Biochemist: The target is the ribonuclease P protein component from Patescibacteria bacterium: MLKKANRINTTRELQKVYRGGKTLHTPALVVKFVAKLKTRIGFVISKKVSKQAVTRNRIKRVLREFMRVSIKKIQPGDYMIVVKPGADKYETFLIREQLEKSLKRSGLWQE

The starting nanobody, numbered sequentially along its chain, is: QVQLVESGGGLVQAGGSLRLSCAASGRTSSIDTMGWFRQAPGKERDIVAAIVISDGETYYADSVKGRFTISRDNAKNTVYLQMNSLKPEDTAVYYCNAVAYNPGRFDPEASWGQGTQVTVSS

Structural biologist: All structures and binding outcomes here are computer predictions, not measurements.

Biochemist: What does D32Y+V52Y+E57N do?

Structural biologist: It is predicted to bind far worse than the start, with no reliable placement on the target. Originally, CDR1's Asp32 engages target His25 and Lys84. In CDR2, Val52 rests against target His25 and Thr26, and Glu57 pairs with target Lys101 and Arg105. Removing both charges while adding bulky rings may spoil that fit.

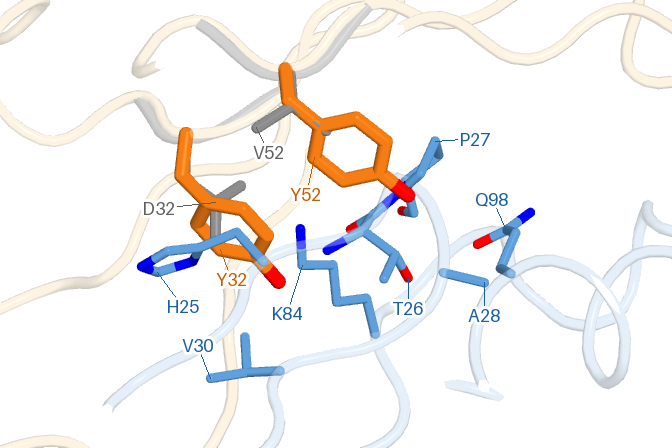
V52Y and D32Y, laid onto the earlier pose near target His25, Thr26 and Lys84, with old side chains gray, new ones orange and target residues blue. These views use one predicted model apiece and draw its polar contacts as dashes; only those that persist from model to model count as bonds in the text.

Biochemist: And E57Q+N102D?

Structural biologist: This candidate outperforms the start in silico and becomes the running best. Gln57 trades glutamate's salt bridges for a hydrogen bond to the target's His25 backbone, perhaps because an amide can donate where a carboxylate cannot. Nearby, binder Asp55 loses its salt bridge, while Val52 gains target Pro27 and Tyr59 exchanges target Gln98 for Tyr90 and Leu94. In CDR3, position 102 keeps its backbone hydrogen bond to target Tyr18. Either mutation could be responsible.

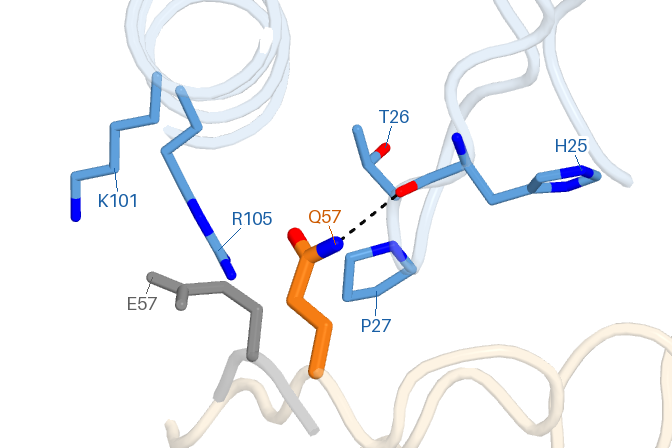
E57Q beside target His25, Lys101 and Arg105.

Biochemist: With those in place, how does Y101D+E109Y fare?

Structural biologist: Predicted affinity decreases, and the nanobody sits differently. CDR3's Tyr101 normally lies against target Tyr18 and Val30, while Glu109 pairs with target Lys48. Asp101 merely grazes target Lys38, and Tyr109 finds no lasting partner. The ring and the charge probably suit their original sites.

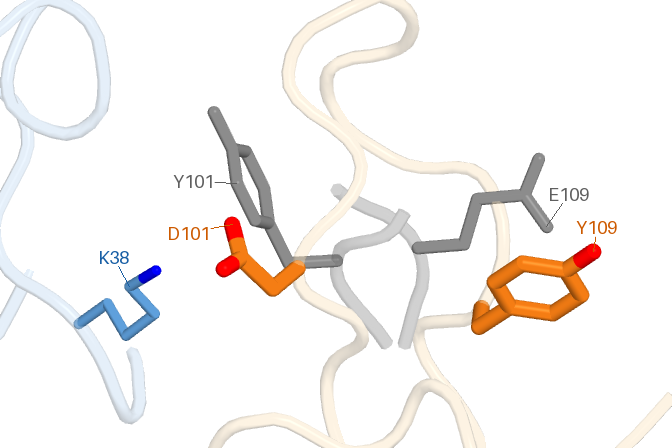
Y101D+E109Y with target Lys38, the old binder laid onto the new pose.

Biochemist: What about A50K+R105L+D107S?

Structural biologist: It is predicted to be strongly deleterious, and no convincing complex emerges. Serine removes the charge of CDR3's Asp107, which pairs with target Lys48 and hydrogen-bonds to target Ser46. In CDR2, lysine may be too long for Ala50's spot beside target Pro27 and Tyr90. The binder's Arg105 meets target Tyr18 through its backbone, so leucine's effect is unclear.

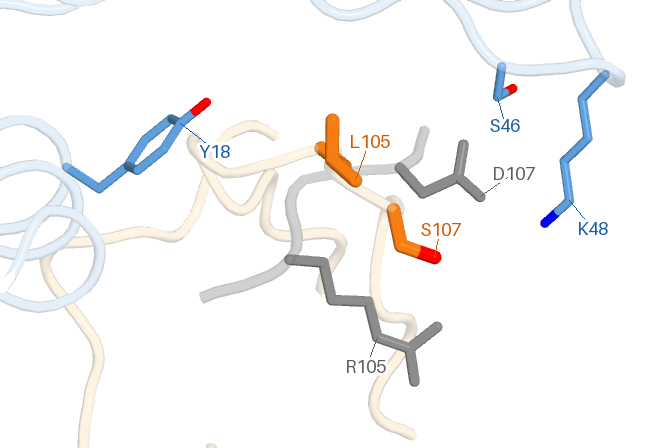
D107S and R105L near target Tyr18, Ser46 and Lys48.

Biochemist: How does T33D+Y101F compare?

Structural biologist: It underperforms badly in silico, leaving the binding mode uncertain. CDR1's Thr33 hydrogen-bonds to target Lys84. Aspartate looks complementary, but another acid beside binder Asp32 may be unfavorable. Phenylalanine also lacks the hydroxyl of Tyr101, which hydrogen-bonds to target Tyr18. The effects cannot be separated.

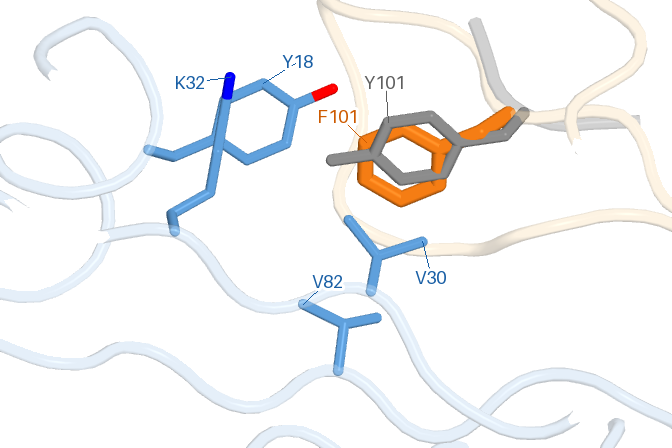
Y101F among target Tyr18, Val30, Lys32 and Val82.

Biochemist: What happens with T33N+S54A+Y59L?

Structural biologist: Predicted affinity increases greatly, making this the running best. Asn33 keeps the hydrogen bond to target Lys84, settles against target Pro27 and bonds to its backbone, plausibly because the amide reaches farther than threonine's hydroxyl. In CDR2, Leu59 offers a compact hydrophobic surface to target Pro27 and Tyr90, and touches Gln98 instead of Leu94. Ala54 gives up only a faint contact with target His25. Framework Phe37 and Arg45 also meet target Tyr90 and Lys89, respectively. The credit belongs to the combination.

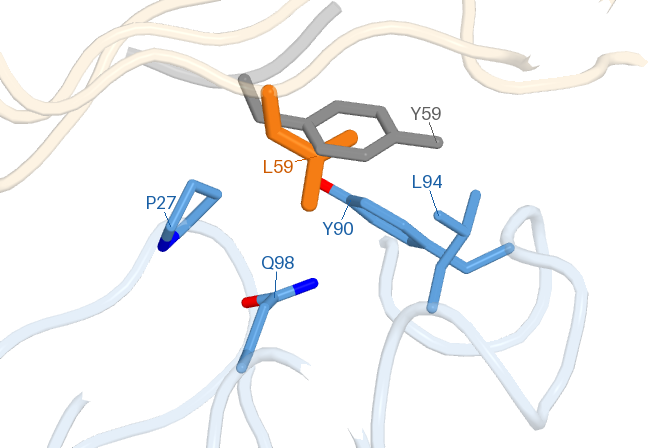
Y59L beside target Pro27, Tyr90, Leu94 and Gln98.

Biochemist: From there, what does N33H+A50Y+P103S give?

Structural biologist: It is predicted to bind far worse and cannot be placed with confidence. Binder Asn33 and Ala50 both sit against target Pro27, where larger rings may not fit. CDR3's Pro103 makes a backbone hydrogen bond to target Tyr18, and serine could loosen that loop.

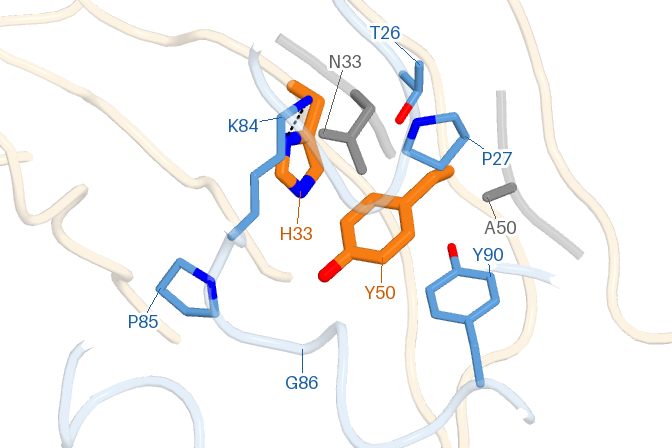
N33H and A50Y around target Pro27, Lys84 and Tyr90.

Biochemist: And Q57T+F106Y?

Structural biologist: Predicted affinity decreases sharply, with no dependable pose. In the running best, Gln57 hydrogen-bonds to target His25 and Arg105, a span threonine may not manage. CDR3's Phe106 nestles among target Leu14, Gln15, Tyr18 and Met80, where an added hydroxyl could be costly to bury.

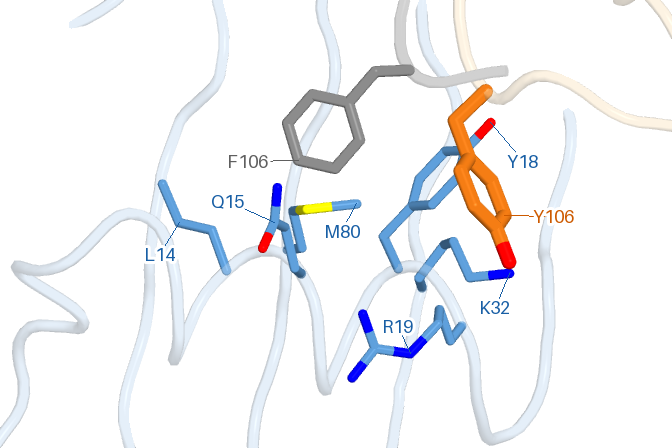
F106Y laid onto the earlier pose, near target Leu14, Gln15, Tyr18 and Met80.

Biochemist: What comes of Q57S+L59V+V99Y?

Structural biologist: This candidate underperforms by a wide margin in silico. Ser57 loses glutamine's hydrogen bonds and only brushes target Arg105. Val59 retains target Pro27 and Tyr90 but misses Gln98. CDR3's Tyr99 adds target Pro85 to valine's contact with Lys84, yet binder Asn33 no longer hydrogen-bonds to that lysine. The shorter side chains seem to lack reach, and the ring may disturb its neighbors.

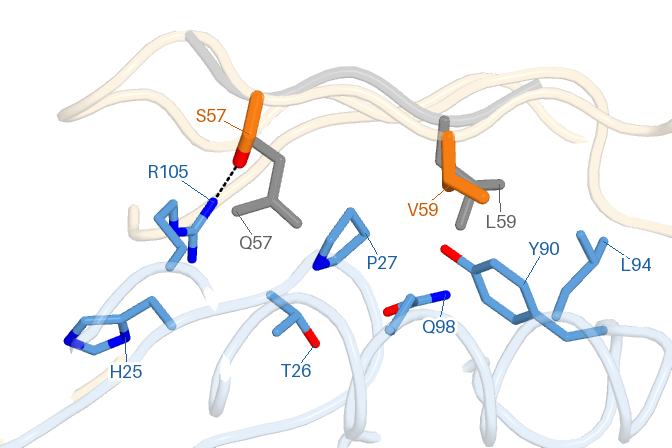
L59V and Q57S with target His25, Pro27, Tyr90, Gln98 and Arg105.

Biochemist: What is the effect of V99I+F106Y+E109K?

Structural biologist: It is predicted to be highly deleterious, with no trustworthy pose. Lys109 replaces a salt-bridge partner of target Lys48 with a like charge, Ile99 adds bulk beside target Lys84, and Tyr106 again brings a hydroxyl toward target Leu14 and Met80. Any of these could contribute.

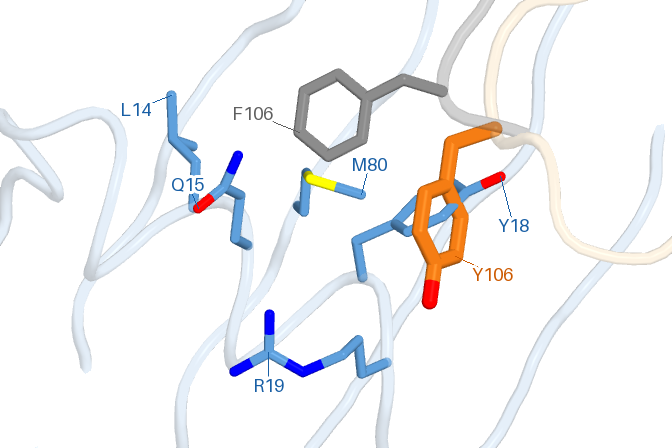
F106Y laid onto the earlier pose beside target Leu14, Tyr18 and Met80.

Biochemist: How about Y101F+D102E?

Structural biologist: It is predicted to bind worse. Phe101 keeps target Val30 but exchanges Tyr18 and His25 for Val82, and Glu102 loses the backbone bond to target Tyr18. Binder Val52 and Phe106 also lose target His25 and Leu14, respectively. Even these conservative mutations may shift how CDR3 sits.

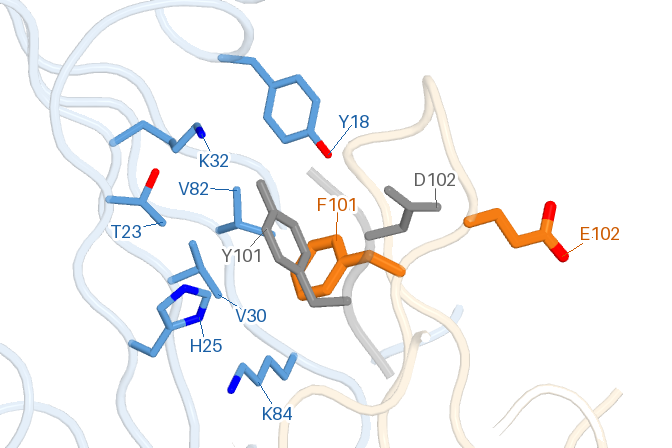
Y101F+D102E near target Tyr18, His25, Val30 and Val82.

Biochemist: What does N33Y+F106L do?

Structural biologist: It is predicted to bind much worse, without a well-defined complex. Tyrosine probably cannot reproduce Asn33's bridge between target Pro27 and Lys84. Leucine is hydrophobic, but offers less surface than Phe106 to target Leu14, Tyr18 and Met80.

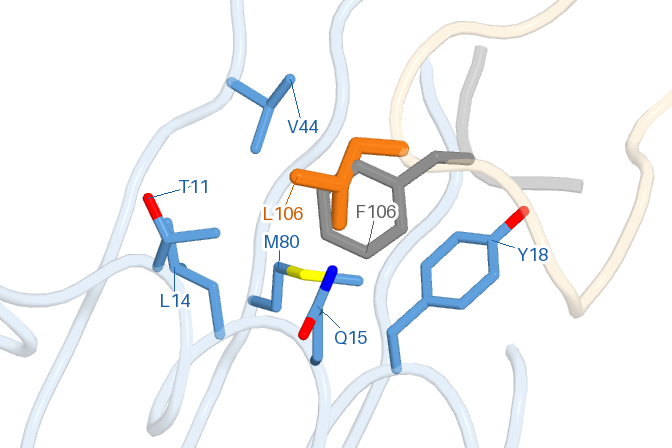
F106L among target Leu14, Tyr18, Val44 and Met80.

Biochemist: And D32S+Q57E+V99T?

Structural biologist: Predicted affinity decreases. Ser32 replaces the salt bridge to target Lys84 with a hydrogen bond and loses the bond to target His25. Glu57 regains a salt bridge to target Arg105 but gives up the His25 backbone. Thr99 still touches target Lys84. Poorer hydrogen bonding around His25 is a plausible cause.

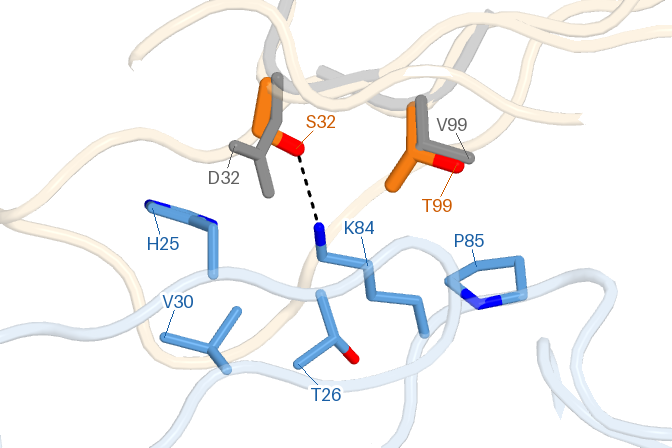
D32S and V99T near target His25, Lys84 and Pro85.

Biochemist: How does N33T+D102N+G104Y fare?

Structural biologist: It underperforms in silico. Thr33 still meets target Pro27 and Lys84 but lacks the bond to the proline's backbone, consistent with asparagine's reach mattering. In CDR3, Asn102 loses its backbone bond to target Tyr18, and Tyr104 makes no persistent contact.

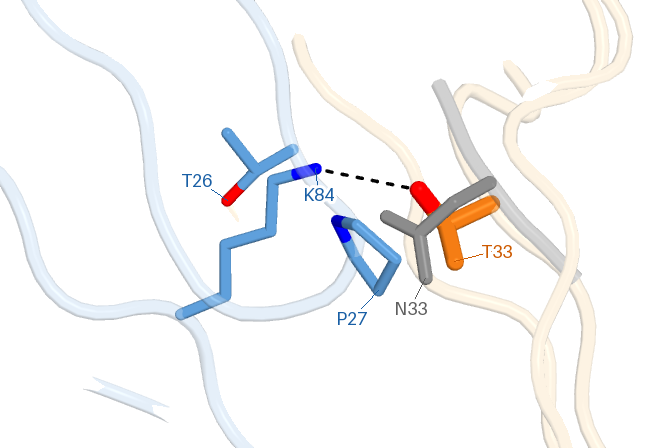
N33T beside target Thr26, Pro27 and Lys84.

Biochemist: What about F106M+A110F?

Structural biologist: Predicted affinity decreases steeply, and the placement is unreliable. Flexible methionine may substitute poorly for Phe106's flat ring, while phenylalanine may crowd the spot where CDR3's Ala110 meets target Pro85.

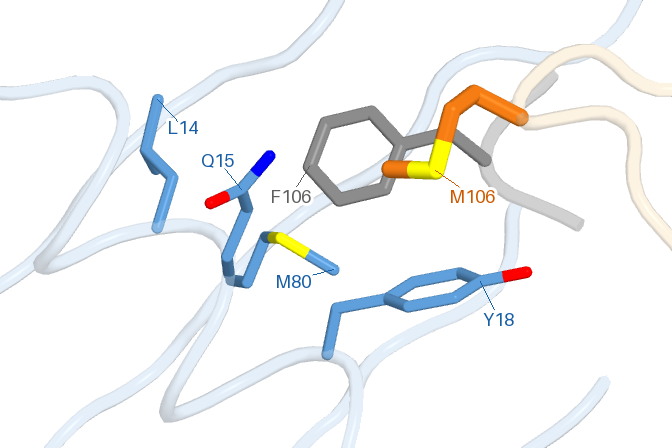
F106M laid onto the earlier pose, with target Leu14, Gln15, Tyr18 and Met80.

Biochemist: And A100S+G104S?

Structural biologist: It is predicted to bind better and becomes the running best. In CDR3, Ala100 has no stable target contact, Gly104 only skims target Tyr18, and neither serine holds on to the target. These contacts do not explain the gain, though an effect on the loop's shape is possible.

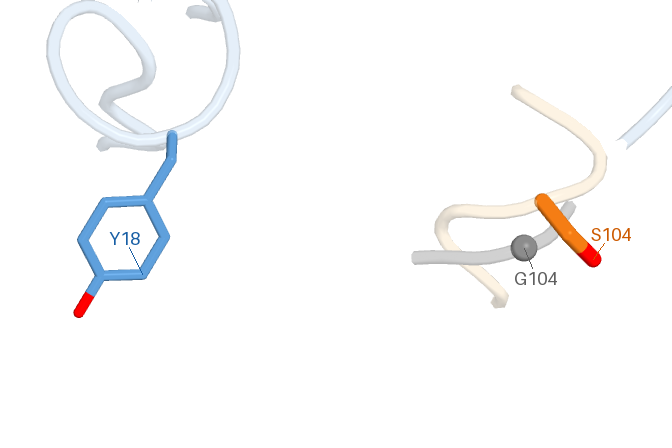
G104S near target Tyr18.

Biochemist: Which design is best overall?

Structural biologist: The one carrying T33N+S54A+E57Q+Y59L+A100S+N102D+G104S, which is predicted to bind far better than the start: QVQLVESGGGLVQAGGSLRLSCAASGRTSSIDNMGWFRQAPGKERDIVAAIVIADGQTLYADSVKGRFTISRDNAKNTVYLQMNSLKPEDTAVYYCNAVSYDPSRFDPEASWGQGTQVTVSS

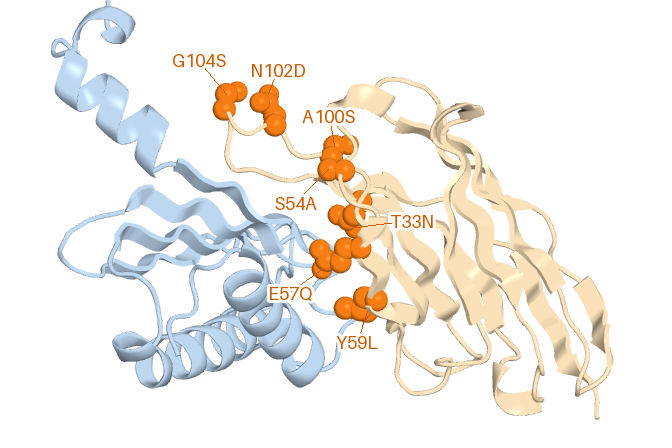
The whole final complex, with the target pale blue, the binder pale orange and side chains that differ from the start as orange spheres.

Biochemist: So what does this target want from a binder?

Structural biologist: The predictions favor an acid at binder position 32 and an amide at 33 to engage target His25, Pro27 and Lys84, with glutamine at 57 reaching the target's His25 backbone. They favor modest hydrophobic residues, Ala50, Val52 and Leu59, around target Pro27, while framework Phe37, Arg45 and Ile47 cover target Lys89 and Tyr90.

In CDR3, they favor Val99 against target Lys84, aromatic Tyr101 against target His25 and Val30, and Phe106, which ends up against target Lys32 and Met80. Acidic Asp107 and Glu109 pair with target Lys48, and serines at 100 and 104 are favored as a pair.

Candidates that add large side chains near target Pro27, Lys84 or Pro85, shorten Gln57, remove those acids, or replace Tyr101 or Phe106 all underperform in silico. Because every candidate combines mutations, each single-position preference remains an inference.